A glycine, the one residue with no side chain, sat among the strands of this binding site, close to an isoleucine, a valine and a scattering of charged residues. The target was a YhcH/YjgK/YiaL family protein from the Terrabacteria group, and the binder a helical miniprotein of 92 residues. All structures and binding outcomes here were predicted by computer, and none was measured in an experiment.

Target sequence: MIINKLSNAEQYYGISQRIEAGLKYLKNTDLEKLEIGKYEIDGKNIIAVVSEYETKDIEKGKWEAHKKHIDIQFVVSGKEKIGYAYINEMKESSEYDEEKDVVFLKGEGDMLLVNEGTFAIFAPEDVHMPTINAGNRNHVKKVVVKILV

Starting binder: MTLQERFLQMTPEEKARSFGQHLRFFKEMLEEASDVSEEAFRKYEEFARIQEEYARVVEAGGEPSPELEARYEAAYRELLKEQRALLDEYLR

Predicted starting complex, target first:
């Protein structure tokens, strides 16, 4: 798992061409004006999902992982907490959904504050619980870049 | 930033475009969802009706009344409450 400010994204370009393309998309797009929806950056290999929502109580959170995608989760405006845990410290609580590329897990993890201008990168081994209140409920605009592994 | 703070910072044109786009996004979430409540459909329809009214005022070069602004904000809050379960599935 990686967490940093978008202004520091260049440090991570060397990980892979697809991660570099995803981070450059975030850096070079006027994300505040980008419309909600799904956008193909590189066909189905790299897509951006732009969404807006109010954050939720931690009691409504679900631990999830993706086997076929890396997530770059970027907070455009607002703030949230995202839970993180290493997959070996968790127990699967659902069957893997091949169609949606998701499995749910149970266990304990750490809550990370993700402010406006911050991205987090979750690989398949990174269990995460997104969209959690950072203090009070917040209105959040988020871009999730989904990268096919 | 709270929803009220967001509303105070946006022009009517920005609201009509941005929240109109959010209405289309919510419709996509409804269509892709495995299990959708009647309440989610009702909130979608309510916001769609108010969004159409709001957009019409803006397109005519008018200023939305304070009453219309309040109805718009209230309907959007209700839509966001319904979005939560749909959003998790859609983002996967």
């Amino acid at each position: 798992m990686i967490i940093n400010k978008l202004s520091n994204a260049e440090q991570y370009y060397g990980i892979s061409q697809r991660i570099e393309a995803g981070l450059k998309y975030l850096k070079n797009t006027d994300l505040e004006k980008l419309e909600i929806g799904k956008y193909e950056i590189d066909g189905k290999n790299i897509i951006a999902v732009v969404s807006e929502y109010e954050t939720k109580d931690i009691e409504k959170g679900k631990w999830e992982a993706h086997k076929k995608h890396i997530d770059i989760q970027f907070v455009v405006s607002g703030k949230e907490k995202i839970g993180y845990a290493y997959i070996n410290e968790m127990k699967e609580s659902s069957e893997y959904d091949e169609e949606k590329d998701v499995v749910f897990l149970k266990g304990e993890g750490d809550m990370l504050l993700v402010n406006e201008g911050t991205f987090a990168i979750f690989a398949p081994e990174d269990v995460h619980m997104p969209t959690i209140n950072a203090g009070n409920r917040n209105h959040v605009k988020k871009v999730v870049v989904k990268i096919l592994v | 930033m709270t929803l009220q703070e967001r509303f105070l910072q946006m022009t009517p044109e920005e609201k009509a475009r941005s929240f109109g786009q959010h209405l289309r996004f919510f419709k996509e979430m409804l269509e892709e969802a495995s299990d959708v409540s009647e309440e989610a459909f009702r909130k979608y329809e309510e916001f769609a009706r108010i969004q159409e009214e709001y957009a019409r005022v803006v397109e005519a070069g008018g200023e939305p009344s304070p009453e219309l602004e309040a109805r718009y904000e209230a309907a959007y809050r209700e839509l966001l409450k319904e979005q939560r379960a749909l959003l998790d599935e859609y983002l996967r």

At the start, the binder's helix 2 lay against target Glu35, Ile36 and Gly37, helix 4 ran along target Val49 to Lys56, and the N-terminal end met target His139. Each variant was built on the baseline, the best design up to that point, and compared with it.

His22→Val, in helix 2, left predicted affinity about the same. The histidine had touched target Ile36 and Glu52, whereas valine touched Glu35 and Ile36. The pose shifted, with the binder losing contacts to target His139 and gaining others through helix 4, so gains may have offset losses. The baseline kept histidine.

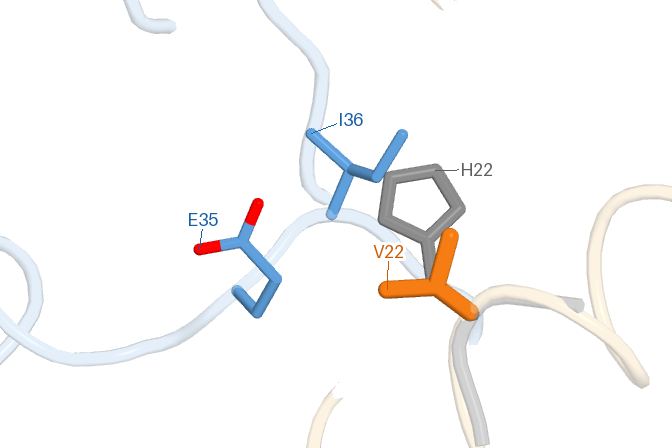
His22→Val near target Glu35 and Ile36, with the old binder laid onto the new pose, the old side chain gray, the new one orange and target residues blue. Dashes in these pictures mark polar contacts in a single prediction; a bond that most other predictions lack is treated as absent in the text.

Ser34→Ala with Arg84→Ile underperformed in silico, and the complex could not be modelled reliably. The loop serine had hydrogen-bonded to target Lys100, while the helix 4 arginine lay against target Lys56, near the like-charged Arg137. Losing polar groups in such polar surroundings may have outweighed any relief from repulsion, though neither mutation was tested alone. Both were dropped.

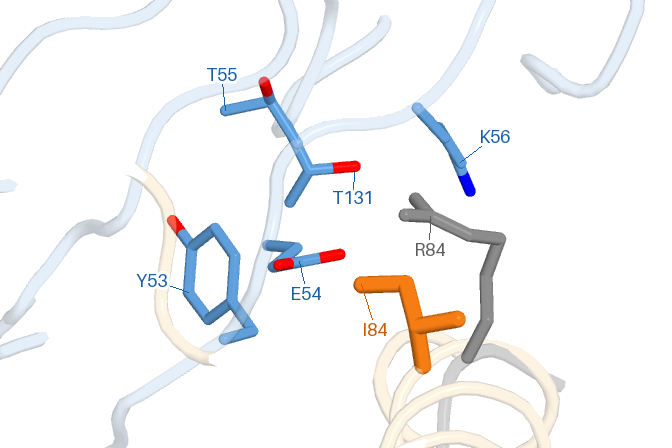
Arg84→Ile with target Tyr53, Glu54, Thr55, Lys56 and Thr131.

For Arg17→Met plus Glu89→Phe, the predicted effect was negative and the binder's placement uncertain. Arg17, in helix 2, had no stable contact with the target, but Glu89, in helix 4, had formed a salt bridge with target Lys100. Phenylalanine cannot pair with a charge that way, a plausible but unisolated cause. The baseline stood.

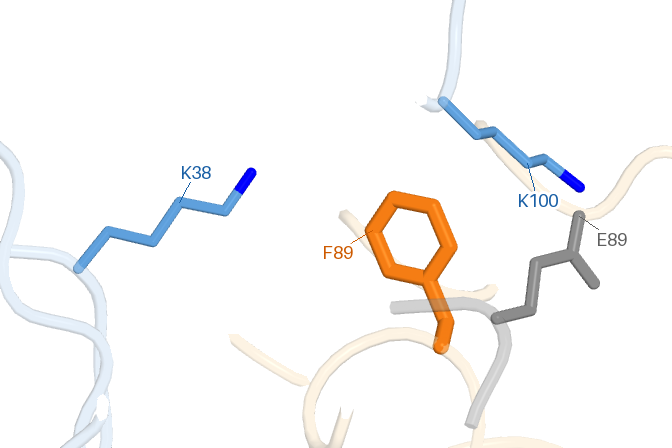
Glu89→Phe with target Lys38 and Lys100.

Leu79→Phe, in helix 4, outperformed the baseline in silico and was carried forward. Neither side chain consistently touched the target. Elsewhere, binder Arg17 gained a salt bridge to target Glu35, while contacts with target Ser51 and Glu52 were lost. The larger ring may have altered the binder's own packing, but the contacts gave no clear explanation.

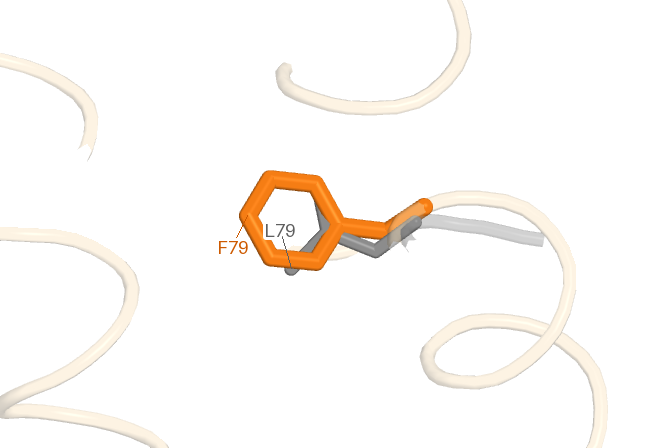
Leu79→Phe, with no target residue close enough to draw.

Predicted affinity was higher with Leu3→Tyr, Glu28→Gln and Glu78→Val together, and all three entered the baseline. In helix 1, the leucine had touched only target His139. Tyrosine kept that contact, rested against target Tyr53 and Glu54, and hydrogen-bonded to the backbone of Glu52 and Tyr53, while its own backbone bonded to Glu54. A ring bearing a hydroxyl suits an exposed strand, offering both surface and a polar partner. Gln28, in helix 2, only grazed target Lys38, and position 78, in helix 4, stayed out of contact. Tyrosine was the likeliest contributor, although no variant separated the three.

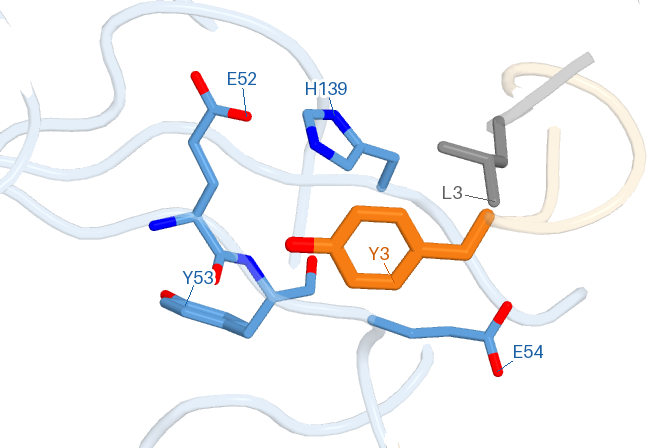
Leu3→Tyr with target Glu52, Tyr53, Glu54 and His139.

Gln28→Leu made no appreciable difference to predicted affinity. Both side chains merely brushed target Lys38, probably too lightly for their polarity to matter. Glutamine stayed.

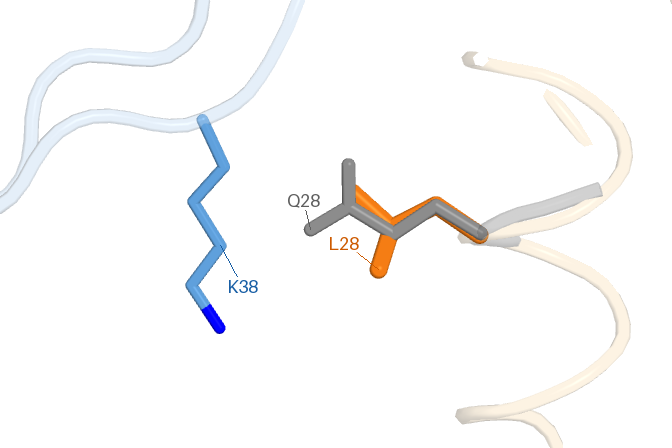
Gln28→Leu beside target Lys38.

Thr2→Tyr combined with Asp88→Gln underperformed badly in silico, leaving no trustworthy binding pose. The threonine, in the N-terminal loop, had touched target Glu54, and the helix 4 aspartate had paired with target Lys56. Tyrosine may have crowded the interface, and neutral glutamine could not keep the salt bridge. Either could have been responsible, and neither was kept.

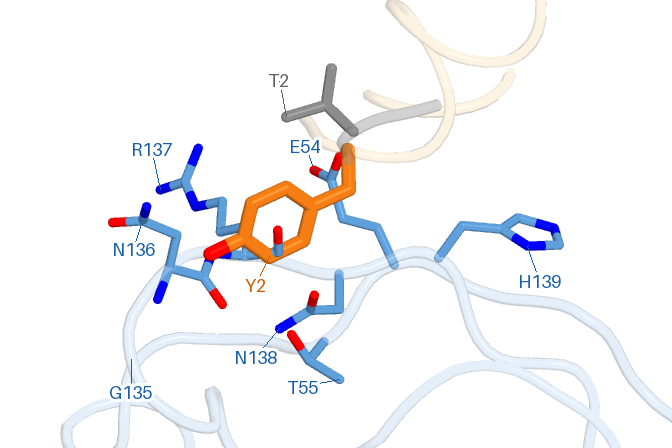
Thr2→Tyr laid onto the earlier design's pose, with target Glu54, Thr55 and Gly135 through His139.

Phe79→Leu, which restored the original helix 4 residue, lowered predicted affinity. Again neither side chain made a lasting contact with the target. Binder Gln21 and His22 lost contacts with target Glu35, Ile36 and Glu52, while Tyr3 and Phe25 gained others. Phenylalanine had now been preferred in two backgrounds, supporting an indirect role, and it remained.

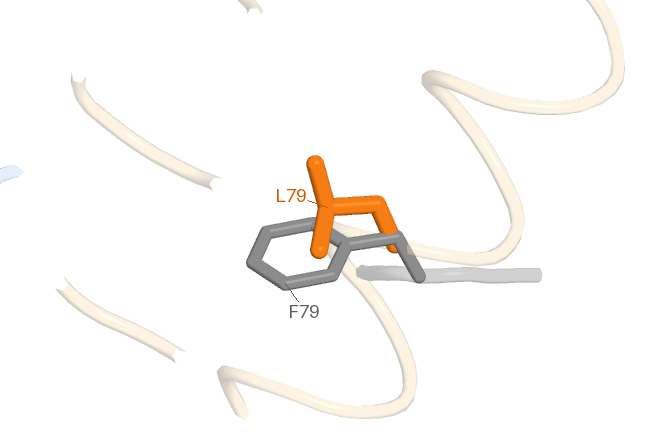
Phe79→Leu, with no target residue within drawing range.

The predicted effect of Phe25→His, in helix 2, was strongly negative, and no dependable pose emerged. The phenylalanine had covered target Ile36 and Gly37. Glycine leaves room for a flat, nonpolar ring to lie close to the strand, and the smaller, more polar histidine probably filled that space poorly. The mutation was discarded.

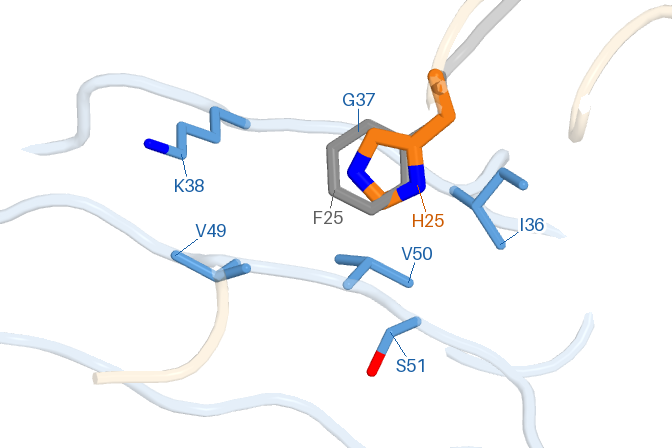
Phe25→His with target Ile36, Gly37, Lys38, Val49, Val50 and Ser51.

Ala33→Met and Arg92→Ser together outperformed the baseline in silico and were adopted. Loop position 33 had no regular target contact before or after. The C-terminal arginine had formed a salt bridge with target Glu64, touched Phe104 and hydrogen-bonded through its backbone to Lys146, but it also sat near the positive Lys62. Serine kept only the Phe104 contact. Meanwhile, binder Phe25 reached target Val49, Leu87 reached Ser51, and Arg84 traded Lys56 for Tyr53. Less repulsion or better seating might explain the gain, which could not be assigned to either mutation.

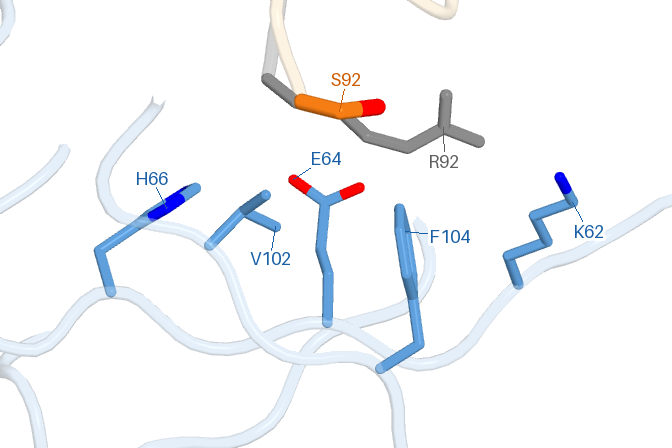
Arg92→Ser with target Lys62, Glu64, His66, Val102 and Phe104.

Glu32→Asp, in helix 2, raised predicted affinity and joined the baseline. Both acids formed a salt bridge with target Lys38. With aspartate, binder Gln28 also settled against that lysine, although Met1 lost its backbone hydrogen bond to target His139. The shorter, less flexible side chain may have held the lysine in a more favorable position.

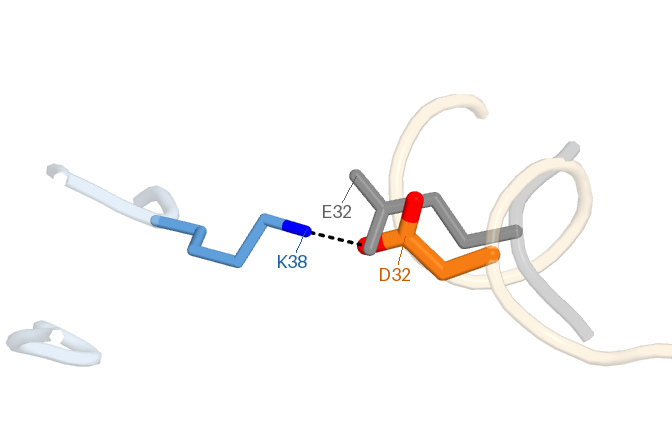
Glu32→Asp beside target Lys38.

With Gln21→Arg, also in helix 2, predicted affinity was lower. Glutamine had rested against target Glu35, and arginine added salt bridges to Glu35 and Glu52. However, binder Arg24 lost its own bridge to Glu35, and Gln28 lost its contact with target Lys38. The new arginine apparently competed with an existing partner, so glutamine was retained.

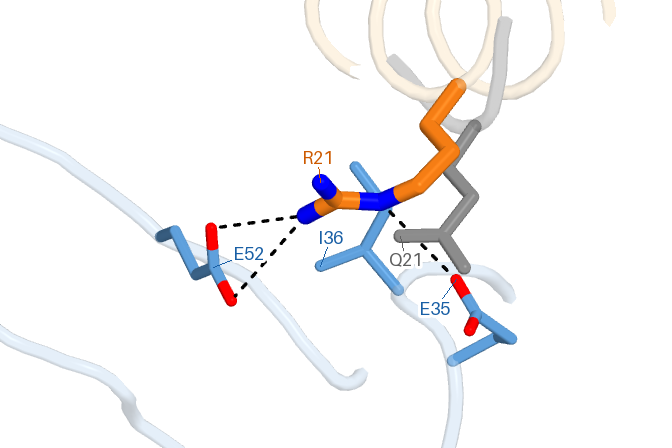
Gln21→Arg with target Glu35, Ile36 and Glu52.

Glu89→Asp, in helix 4, was essentially neutral in silico. The salt bridge to target Lys100 survived the shortening, suggesting that the flexible lysine could accommodate either acid. The baseline kept glutamate.

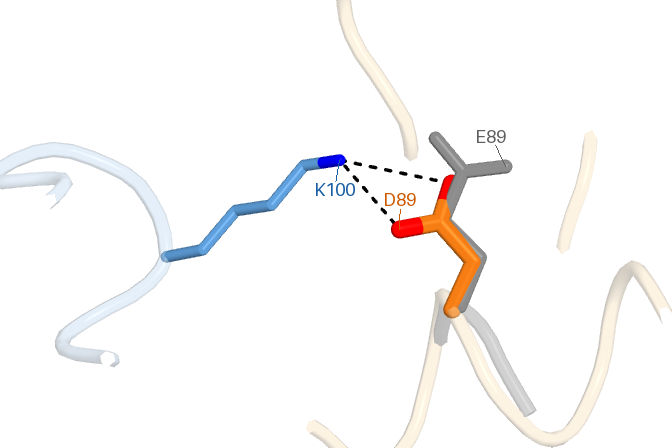
Glu89→Asp beside target Lys100.

The combination of Arg6→Pro, Phe25→Leu and Leu87→Phe had a large negative predicted effect, with no reliable placement of the binder. Arg6 had touched target His139, Phe25 had spanned target Ile36, Gly37, Val49 and Ser51, and Leu87 had fitted against target Ser51 and Tyr53. Proline could disrupt helix 1, leucine lacked the flat ring in helix 2, and phenylalanine might overfill the space beside helix 4. Their shares could not be separated, and all were rejected.

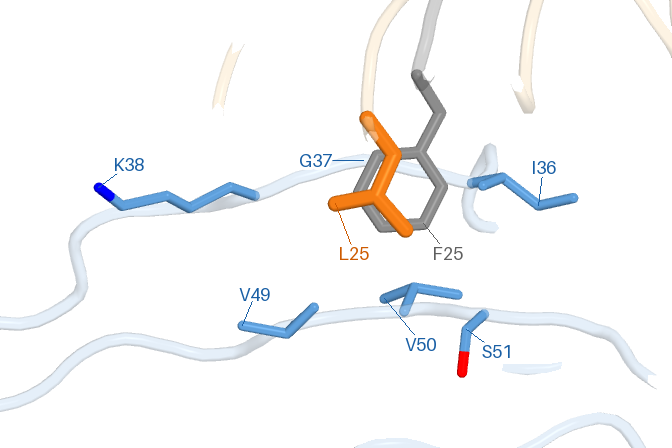
Phe25→Leu with target Ile36, Gly37, Lys38, Val49, Val50 and Ser51.

His22→Phe gave much lower predicted affinity and an unreliable pose. The histidine had been touching target Ile36. Since nonpolar valine had been tolerated here in an earlier background, the larger ring seemed a likelier problem than the loss of polarity. Histidine stayed.

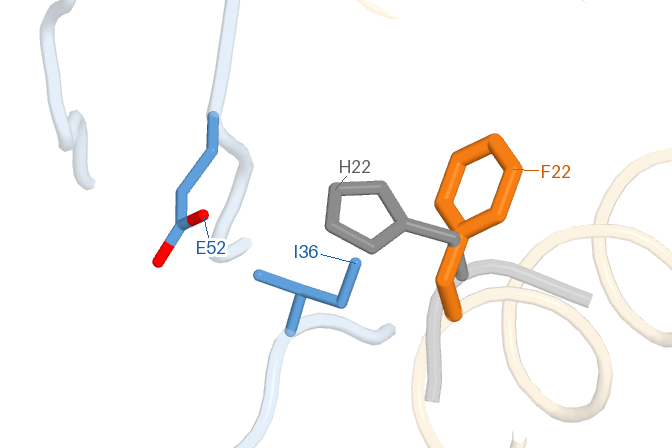
His22→Phe laid onto the earlier design's pose, with target Ile36 and Glu52.

The best design overall was the baseline established by Glu32→Asp, which also carried Leu3→Tyr, Glu28→Gln, Ala33→Met, Glu78→Val, Leu79→Phe and Arg92→Ser. It far outperformed the starting binder in silico, and its interface was predicted with confidence.

Final binder: MTYQERFLQMTPEEKARSFGQHLRFFKQMLEDMSDVSEEAFRKYEEFARIQEEYARVVEAGGEPSPELEARYEAAYRVFLKEQRALLDEYLS

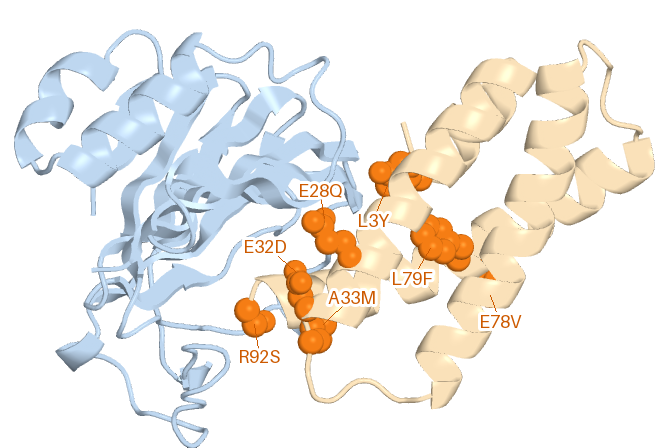
The final complex, with the target pale blue, the binder pale orange and side chains that differ from the start shown as orange spheres.

For this target, the predictions favored a nonpolar center. Binder Phe25 covered target Ile36, Gly37, Val49 and Ser51, with Leu87 against target Ser51 and Tyr53, and Tyr90 and Leu91 against Val49. At one end, the best design used a hydrogen-bonding aromatic, Tyr3, along target Glu52 to Glu54 and His139. Away from the interface, position 79 favored phenylalanine over leucine.

Around that center, the preferred models matched charges: a short acid at binder position 32 for target Lys38, Asp88 for Lys56, either acid at 89 for Lys100, and Arg24 for Glu35. The predictions argued against histidine at binder position 25, a bulky ring at 22 and a competing arginine at 21. Less certainly, because these came with other mutations, they discouraged proline in helix 1 and removing the acids at 88 and 89.